Designing a nanobody against an LXG domain-containing protein

One glutamate on a helix of our target had an unusually busy neighbourhood. The starting nanobody hydrogen-bonded to it, laid a leucine and a tyrosine against it, and also brought a negative charge up close. The target was an LXG domain-containing protein from Bacillota, and the sequence we used may cover just one domain of it. Everything I say about structure and binding comes from computational prediction, and none of it was measured.

Here is the target: MLLDDLSSTVKRLSQLDKKESAIQNAAKKAQNDSEFSLLTSDYYDCMQKLKYAHDELGYVLSNDSYDLLSDSLTKLEDTIDAGVVDEELLRVTKQQINKKLNQALSKEWREFHSKKTNSVVGKLETVGSLASDKDHINTIRDNINDSADWNALSNNINATTTKIMRFKSSIDEVDKIEEELNLNDEIKRFITLVTRGKAKITDLNDEIMAWIENENLADKFTIRFK

And here is the starting nanobody: QVQLVETGGGLVQAGGSLRLSCAASGRTDGILDMAWFRQAPGTEREFVALISYAGYTKYADSVKGRFVISRDNDKNMAYLQMNSLKSEDTAIYYCGASNRVLLRPWSDPSAYQYWGQGTQVTVSS

The predicted pose of the binder on its target:
């Protein structure tokens, strides 16, 4: 189940922090193999990005992607602990495993991102129609769009976690504003008619007028002749 | 309710820097927007800077390029880094918070539901 996979992923990431010191010491002892140190560091950064996405958004890898990542990291750790150079492991990891991981991680993130974005599309249209400042709503849209790209093996960790944080914050801002507008289906339909330039005076009723008054939104609306 | 507490004010020479902090506590789950305003004697409260929950920022023209607003959403903190301070920056600085700035004129104090007590910034020539 995905919840069990989530718990397993979190436990792996917690154990990684405890191993960091030991791995740094092993890398110092094996100073003529800086490629192992760089590759292992890339995997730690990958795990940190995944932990951040999990903690902020509930993002969980598929079992296949987690198994590939976990198995590869275990092999790298074992090689460092043994203090040996394994040229075949380096080649296979860099030329085969990293390619498969990068493809799978990018695909899985895009699918997750698309599902999260689709859940707020209608709310974003409604909130955007009522926004006082178009630059504000455009920043929200840009944060959402800019977070669709994710490269776990090469992207700067601070830049990636900033994108994830901005994505979460943007989704949350839209959700919270929409919740506080006290919208029902009739009010949403009215806003859609106004946005499309198709609302008529006969579309107003006592409920919609009360809503406009209660939310102090009268300045958002203009009446014109056909 | 939400309480806002400003810290970091003080006396500084012109050209110097200060960093203000605003800590929000209480029922902070409804706070989306945090802003800084300032008030000099004999004037009305003036907009300085805004940061939304999503990271949208806005600055008064008089502080653009010198002041940087930031926030930590997890800690419910907002910060104002004030550089290249001028004597005209002398004022009481207030932190304001709102859940509705997206729907309101952001430079109007009435858009903000919660206010701190203020912290004095004095810039000597």
């Amino acid at each position: 189940m995905l919840l069990d996979d989530l718990s397993s992923t979190v436990k792996r990431l917690s154990q990684l922090d405890k191993k960091e010191s030991a791995i740094q010491n092993a890398a110092k002892k094996a100073q003529n193999d800086s490629e192992f140190s760089l590759l292992t560091s890339d995997y730690y950064d990958c795990m940190q990005k995944l932990k951040y996405a999990h903690d902020e958004l509930g993002y969980v890898l598929s079992n296949d992607s987690y198994d590939l990542l976990s198995d590869s990291l275990t092999k790298l750790e074992d090689t460092i602990d043994a203090g040996v150079v394994d040229e075949e492991l380096l080649r296979v990891t860099k030329q085969q495993i990293n390619k498969k991981l990068n493809q799978a991680l990018s695909k899985e993130w895009r699918e997750f991102h698309s599902k999260k974005t689709n859940s707020v599309v209608g709310k974003l249209e409604t909130v955007g129609s009522l926004a006082s400042d178009k630059d504000h709503i455009n920043t929200i849209r840009d944060n959402i769009n800019d977070s669709a790209d994710w490269n776990a093996l090469s992207n700067n960790i601070n830049a990636t976690t900033t994108k994830i944080m901005r994505f979460k914050s943007s989704i949350d801002e839209v959700d919270k504003i929409e919740e506080e507008l006290n919208l029902n289906d009739e009010i949403k339909r009215f806003i859609t008619l106004v946005t499309r330039g198709k609302a008529k005076i006969t579309d107003l009723n006592d409920e919609i007028m009360a809503w406009i008054e209660n939310e102090n939104l009268a300045d958002k609306f203009t009446i014109r002749f056909k | 309710q939400v309480q806002l507490v400003e810290t970091g004010g003080g006396l500084v020479q012109a050209g110097g820097s200060l960093r203000l902090s605003c800590a929000a506590s209480g029922r902070t789950d409804g706070i989306l927007d945090m802003a800084w305003f300032r008030q000099a004697p004999g004037t009305e409260r003036e907009f300085v800077a805004l940061i939304s929950y999503a990271g949208y920022t806005k600055y008064a023209d008089s502080v653009k390029g010198r002041f940087v607003i930031s926030r930590d959403n997890d800690k419910n903190m907002a910060y104002l880094q004030m550089n290249s301070l001028k004597s005209e920056d002398t004022a009481i600085y207030y932190c304001g918070a709102s859940n509705r700035v997206l729907l309101r004129p952001w430079s109007d104090p009435s858009a903000y539901q919660y206010w701190g007590q203020g912290t004095q910034v004095t810039v000597s020539s």

Residues are counted straight along each chain, with no antibody numbering scheme, and that glutamate was the target's E173. Around it sat the binder's L32 and D33 from the first binding loop, CDR1, and S52, Y53 and A54 from CDR2. In CDR3, L102 and L103 covered a hydrophobic patch that included the target's V127, L130, A131 and I177, while N99 and R100 reached the target's E180 and E215. A script chose the replacements, making each set on the best design so far.

The first step was Y56V/L102I, and our model suggested that it hindered recognition of the target. The binder's Y56 had hydrogen-bonded to the target's D133 and rested against D135, H136 and T139. Valine has neither the hydroxyl nor the reach for that, and isoleucine at 102, branching closer to the backbone than leucine, may have fitted the hydrophobic patch less well. The variant had no reliable pose, so these are inferences, and we kept the starting design.

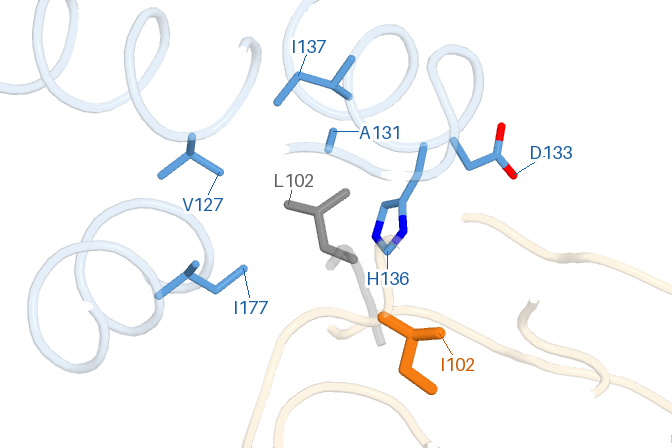
L102I laid onto the earlier pose, with the old side chain gray, the new one orange, and target residues including V127, A131, H136 and I177 blue. Dashes in these pictures mark polar contacts in a single prediction; the description keeps to bonds found in a majority of the models.

With A54L/L103Y on the binder, predicted affinity fell far below that of the starting design. A54 had sat against the target's S170, its backbone hydrogen-bonded to N143 and E173, so there was probably little room for leucine. Tyrosine at 103 meanwhile put a broad ring where leucine had touched the target's L130. The model could not place this variant with confidence, and either replacement could have been responsible.

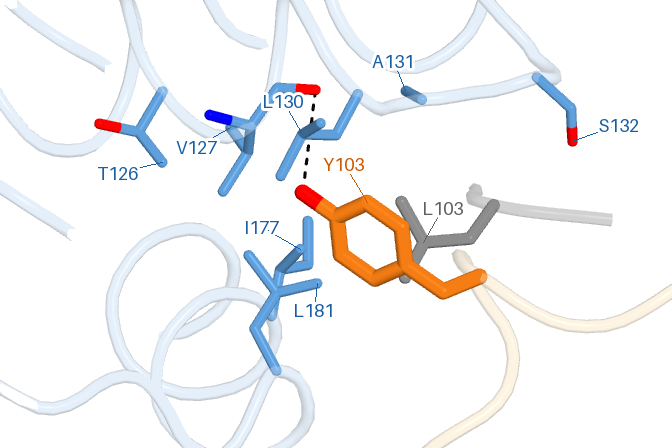
L103Y, with the target's V127, L130, A131, S132 and L181.

Incorporating L32N/L102Y was predicted to reduce affinity sharply. Both binder leucines had leaned on the target's I177, with L32 also lying along E173 and K176. Asparagine is shorter and polar, and tyrosine is considerably bulkier, so each may have spoiled a close nonpolar fit. No dependable pose emerged to check that against.

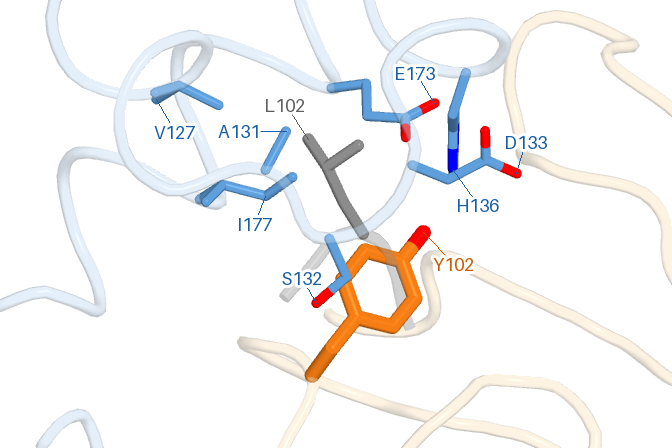
L102Y laid onto the earlier pose, among the target's V127, A131, H136 and I177.

As for V101A/S110E, it improved computed affinity for the target. Neither CDR3 position held a steady contact before or after, so the contacts offer no direct explanation. Elsewhere, the binder's A54 gained packing on the target's E173, Y56 did the same on D133, and L102 added a backbone hydrogen bond to S132, perhaps because the loops settled differently. We carried both replacements forward.

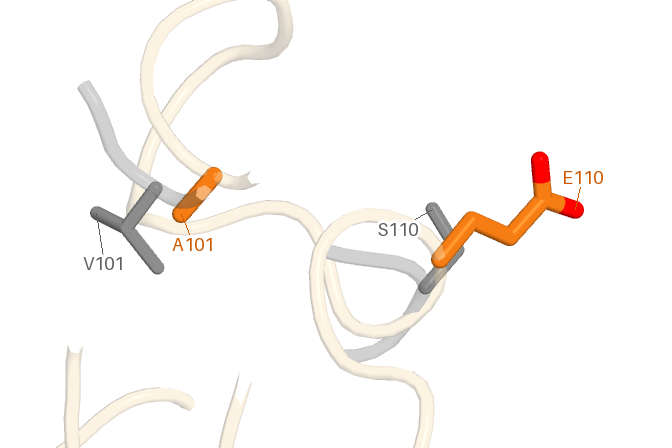
V101A/S110E, with no target residue close enough to be drawn.

Y53F/R100K/L103M rendered the binder far less potent, in the prediction, than the best design so far. Y53 had lain across the target's S169, D172, E173 and K176. The binder's R100 had made a salt bridge with E215 and a hydrogen bond to the backbone of E180, and its L103 had touched L130, L181 and L217. These replacements look conservative, but they removed a hydroxyl, exchanged a guanidinium for an amine and made a branched side chain flexible. Without a trustworthy pose, we could not tell which mattered.

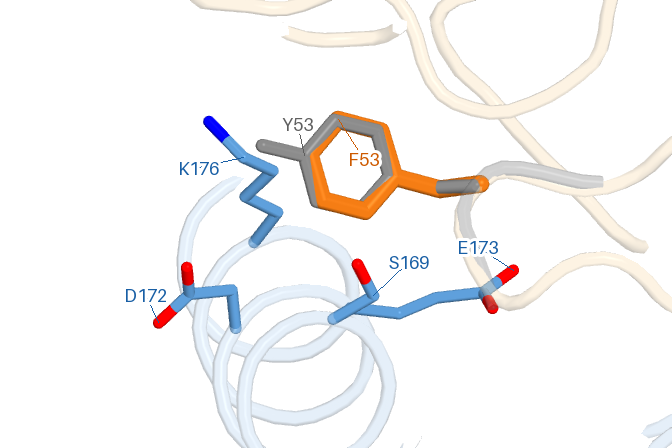
Y53F laid onto the earlier pose, beside the target's S169, D172, E173 and K176.

Next came K58S/N99L, which our model suggested would greatly hinder recognition. The binder's K58 had only grazed the target's D133, and its N99 had rested against E180. Removing a positive charge near one carboxylate and putting a hydrophobic group beside another may both have been unfavourable, although the variant's placement was too uncertain to show it.

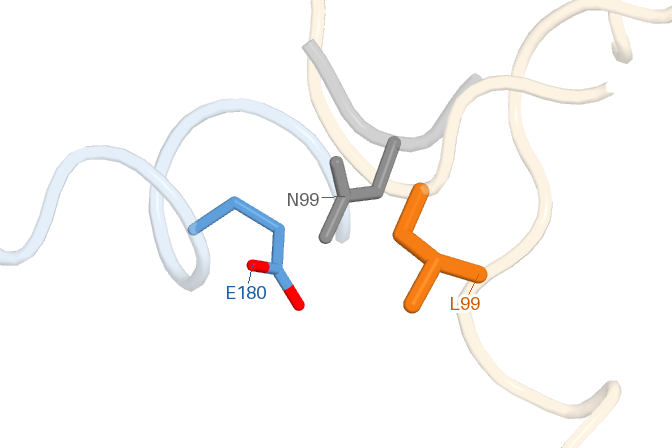
N99L laid onto the earlier pose, next to the target's E180.

For the variant I31L/D108S, modelled affinity decreased steeply relative to the best design so far. Neither binder residue had been in steady contact with the target, and no convincing complex was found afterwards. An effect on loop shape is possible, but the contacts did not explain this result.

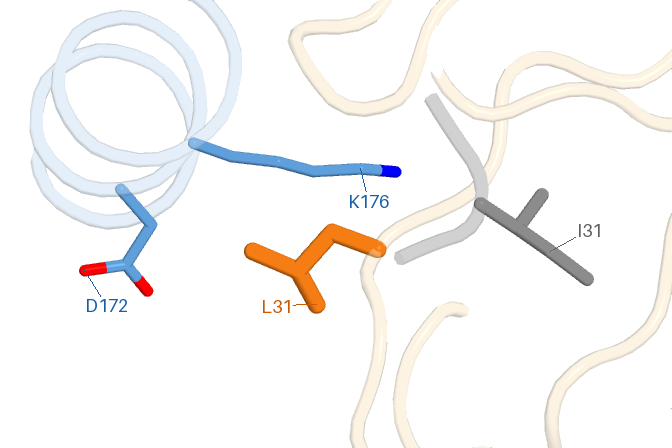
I31L, with the target's D172 and K176.

Incorporating D29P/A54L/L103H was expected to reduce affinity by a wide margin. The binder's D29 had made a backbone hydrogen bond to the target's K176, and proline could have bent that stretch of CDR1. Leucine again added bulk at 54, while histidine brought a polar ring to where L103 had met the target's leucines. The pose was unresolved, leaving all three under suspicion.

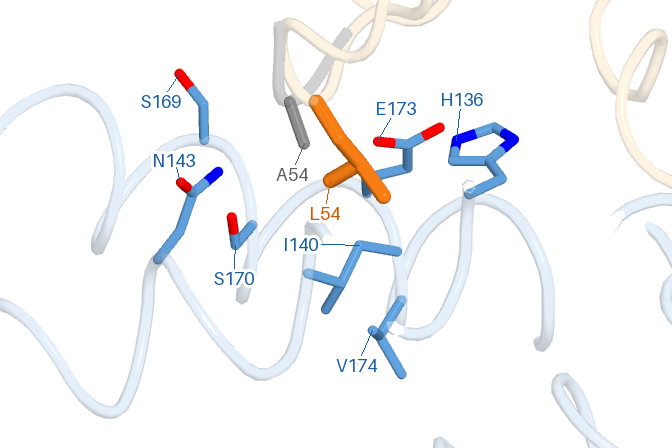
A54L laid onto the earlier pose, among the target's I140, N143, S170 and E173.

Turning to L32H/A54H, this pair greatly weakened predicted affinity. The binder's L32 had packed against the target's K176 and I177, and its A54 against S170 and E173. Polar imidazole rings were plausibly a poor substitute for those aliphatic groups, particularly for a lone methyl, though the model gave no firm picture of where they went.

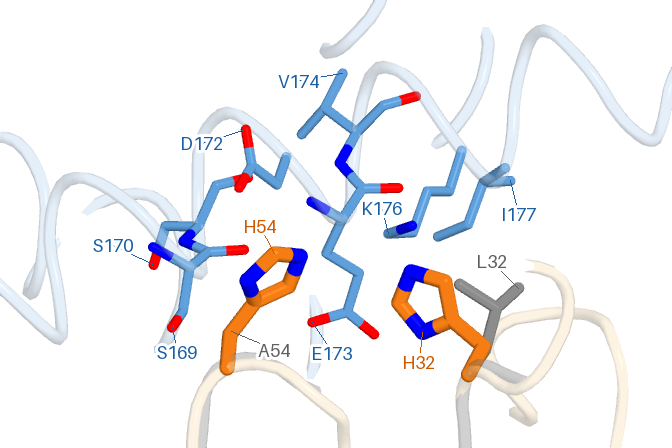
L32H/A54H laid onto the earlier pose, with the target's S170, E173, K176 and I177.

G30L/L103Y/P105M rendered the binder much less potent at binding, as computed. Of the three, only L103 had steadily touched the target, packing among L130, L181 and L217 and making a backbone hydrogen bond to K220. Tyrosine may have fitted badly there, but replacing a glycine and a proline can also reshape loops. No reliable pose was available to separate those ideas.

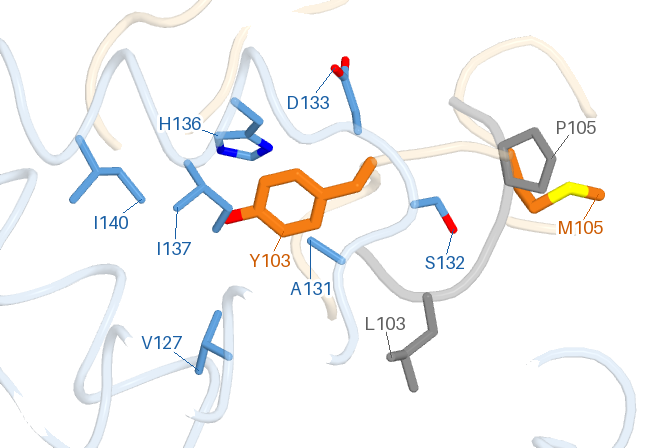
L103Y/P105M laid onto the earlier pose, with the target's V127, A131, S132 and H136.

Our model suggested that R100Q/L102I strongly hindered recognition. Neutral glutamine could not keep the salt bridge from the binder's R100 to the target's E215, and isoleucine changed the shape presented to V127, A131, I137 and I177. The new contacts could not be assigned. L102I had now appeared in two losing variants, though never alone.

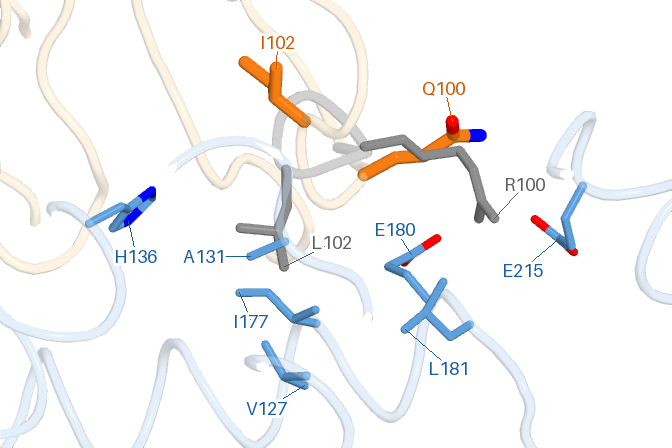
R100Q/L102I laid onto the earlier pose, with the target's V127, A131, I177, E180 and E215.

With A54T/L103M, computed affinity dropped far below that of the best design so far. Threonine is only modestly larger than alanine, but it branches right beside the backbone, which here had hydrogen-bonded to the target's N143 and E173. Even that may have been too much. The binding geometry was uncertain, however, and methionine among the target's leucines could also have contributed.

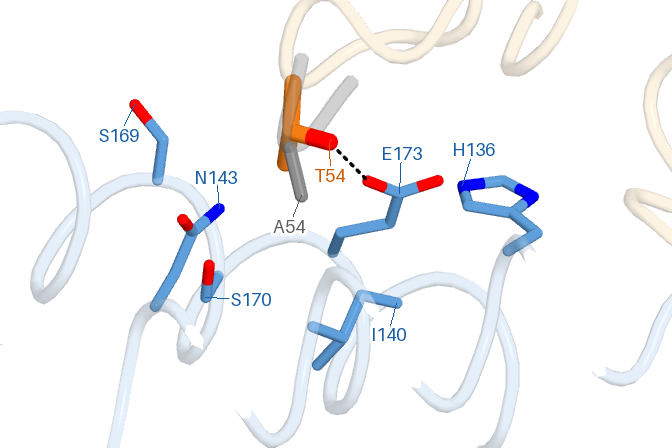
A54T, with the target's I140, N143, S170 and E173.

Incorporating I31L/D33A/P105E was predicted to boost affinity. The binder's D33 had held a negative charge near the target's E173, and alanine removed it without making a steady contact of its own. Relief of that repulsion is a natural reading, since positions 31 and 105 had no steady contacts before or after, but D33A was not tested alone. Elsewhere, the binder's K58 gained a salt bridge with D133, and its L103 gained packing on A131 and a backbone-to-backbone hydrogen bond with S132. In exchange, S52 let go of the target's H136, and R100 lost its salt bridge with E215. All three replacements went forward, including I31L, which had earlier lost in the company of D108S.

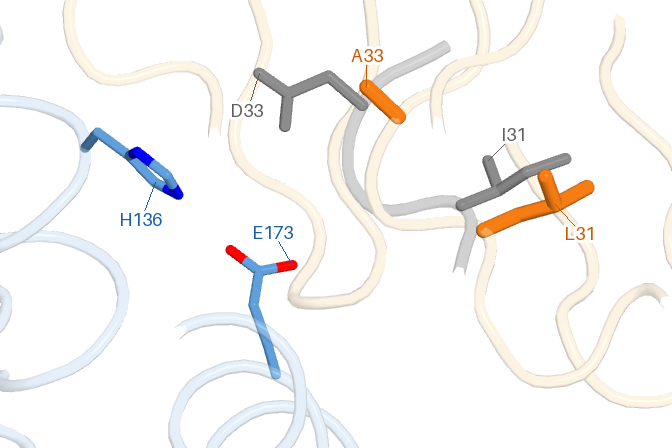
I31L/D33A, with the target's H136 and E173.

The following step, R100N/R104Y, severely weakened modelled affinity. The binder's R100 had lain against the target's E180, and its R104 had formed a salt bridge with D219. The variant adopted a different pose, with N100 on the target's N145 and Y104 on N138 and R141. Losing both positive charges may have released CDR3 from that acidic surface.

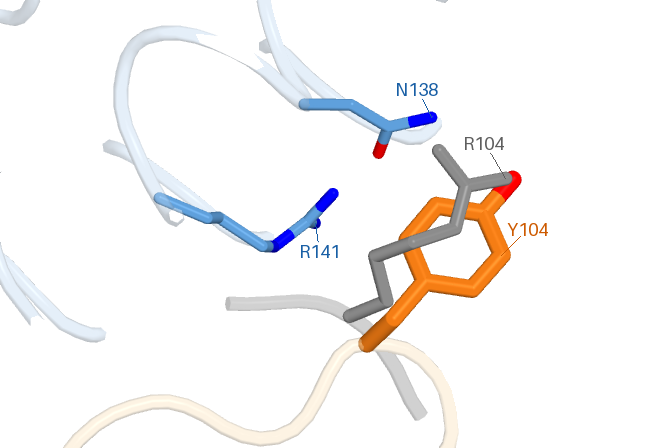
R104Y, with the old binder laid onto the new pose, beside the target's N138 and R141.

L103R/P109E rendered the binder more potent at binding the target, according to the model. L103 had packed on the target's L130 and A131 and made backbone hydrogen bonds with S132. Arginine instead formed salt bridges with the target's E180 and E215, a job that suits its long, positively charged side chain. The pose shifted, and the binder's L102 gained packing on V127, A131 and I177, while its K58 lost the salt bridge with D133. Position 109 had no steady contact either way, so the new salt bridges are an appealing explanation, although losing the proline could have helped the loop adjust. We kept both replacements.

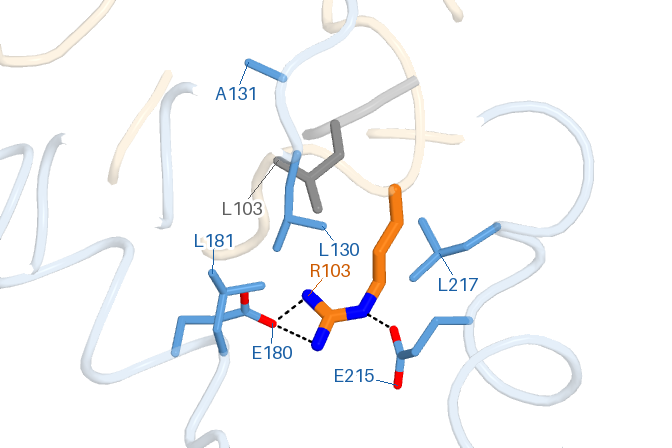
L103R, with the target's L130, A131, E180, L181, E215 and L217.

For Y56F/R103G, our model suggested much poorer recognition. Phenylalanine lacked the hydroxyl with which Y56 could hydrogen-bond to the target's D133, and glycine removed the side chain bridging E180 and E215. The second loss looks chemically the larger, but the two came together and yielded no credible pose.

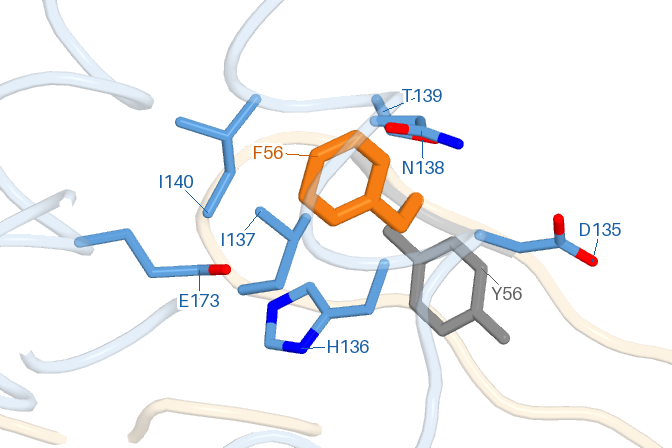
Y56F laid onto the earlier pose, with the target's D135, H136 and T139.

With A54P/G55D/L102A, predicted affinity decreased greatly relative to the best design so far. Proline removed the backbone NH at 54, where the binder's main chain had bonded to the target's N143 and E173. Aspartate added bulk and charge where G55 had just brushed the target's T139, and alanine at 102 was probably too short to cover V127, A131, I177 and L181. Any of these could have mattered, and the model left the pose unsettled.

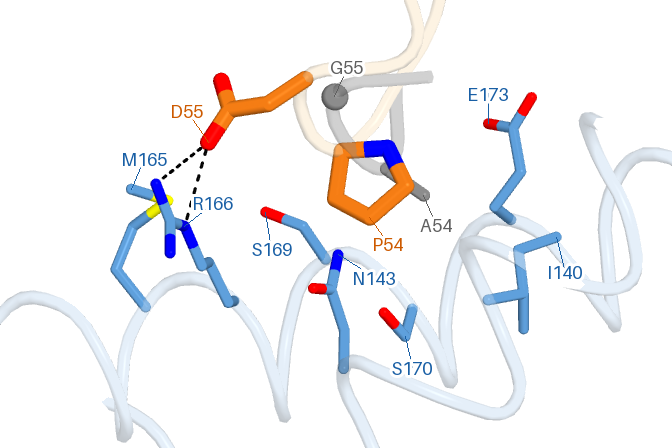
A54P/G55D, with the target's I140, N143, S169, S170 and E173.

The best design overall was therefore I31L/D33A/V101A/L103R/P105E/P109E/S110E. It was predicted to bind far better than the start, with a confidently modelled interface.

Its sequence was: QVQLVETGGGLVQAGGSLRLSCAASGRTDGLLAMAWFRQAPGTEREFVALISYAGYTKYADSVKGRFVISRDNDKNMAYLQMNSLKSEDTAIYYCGASNRALRREWSDEEAYQYWGQGTQVTVSS

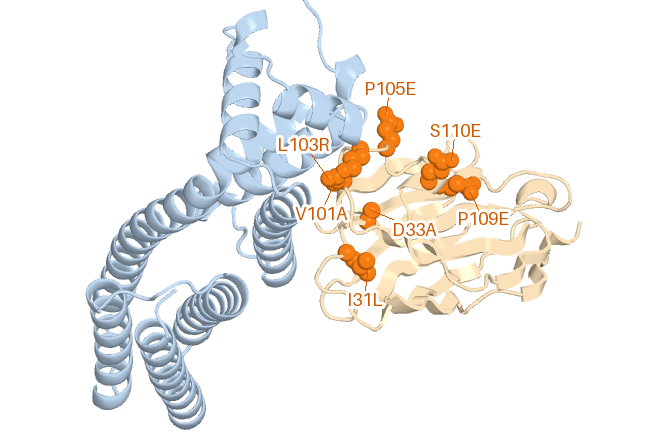
The whole final complex, with the target pale blue, the binder pale orange, and side chains that differ from the start as orange spheres.

So what did this target want? Replacements always came in groups, so the lessons for single positions are inferences. Around the target's E173, the predictions favoured hydrogen bonds and close packing without a competing negative charge. The binder supplied these with leucine at 32, a neutral alanine at 33, serine at 52, tyrosine at 53 and a small alanine at 54 whose backbone reached N143 and E173. Nearby, its tyrosine at 56 offered a ring to D135, H136 and T139 and a hydrogen bond to D133.

In CDR3, the predictions favoured leucine at 102 for the hydrophobic patch, supported by A101 against the target's I177 and W106 against H136. They also favoured arginine at 103 to pair with the target's E180 and E215, with the binder's R100 and R104 retained. They went against variants that enlarged position 54, replaced the leucines at 32 or 102 or the tyrosines at 53 or 56, or stripped those arginines from CDR3.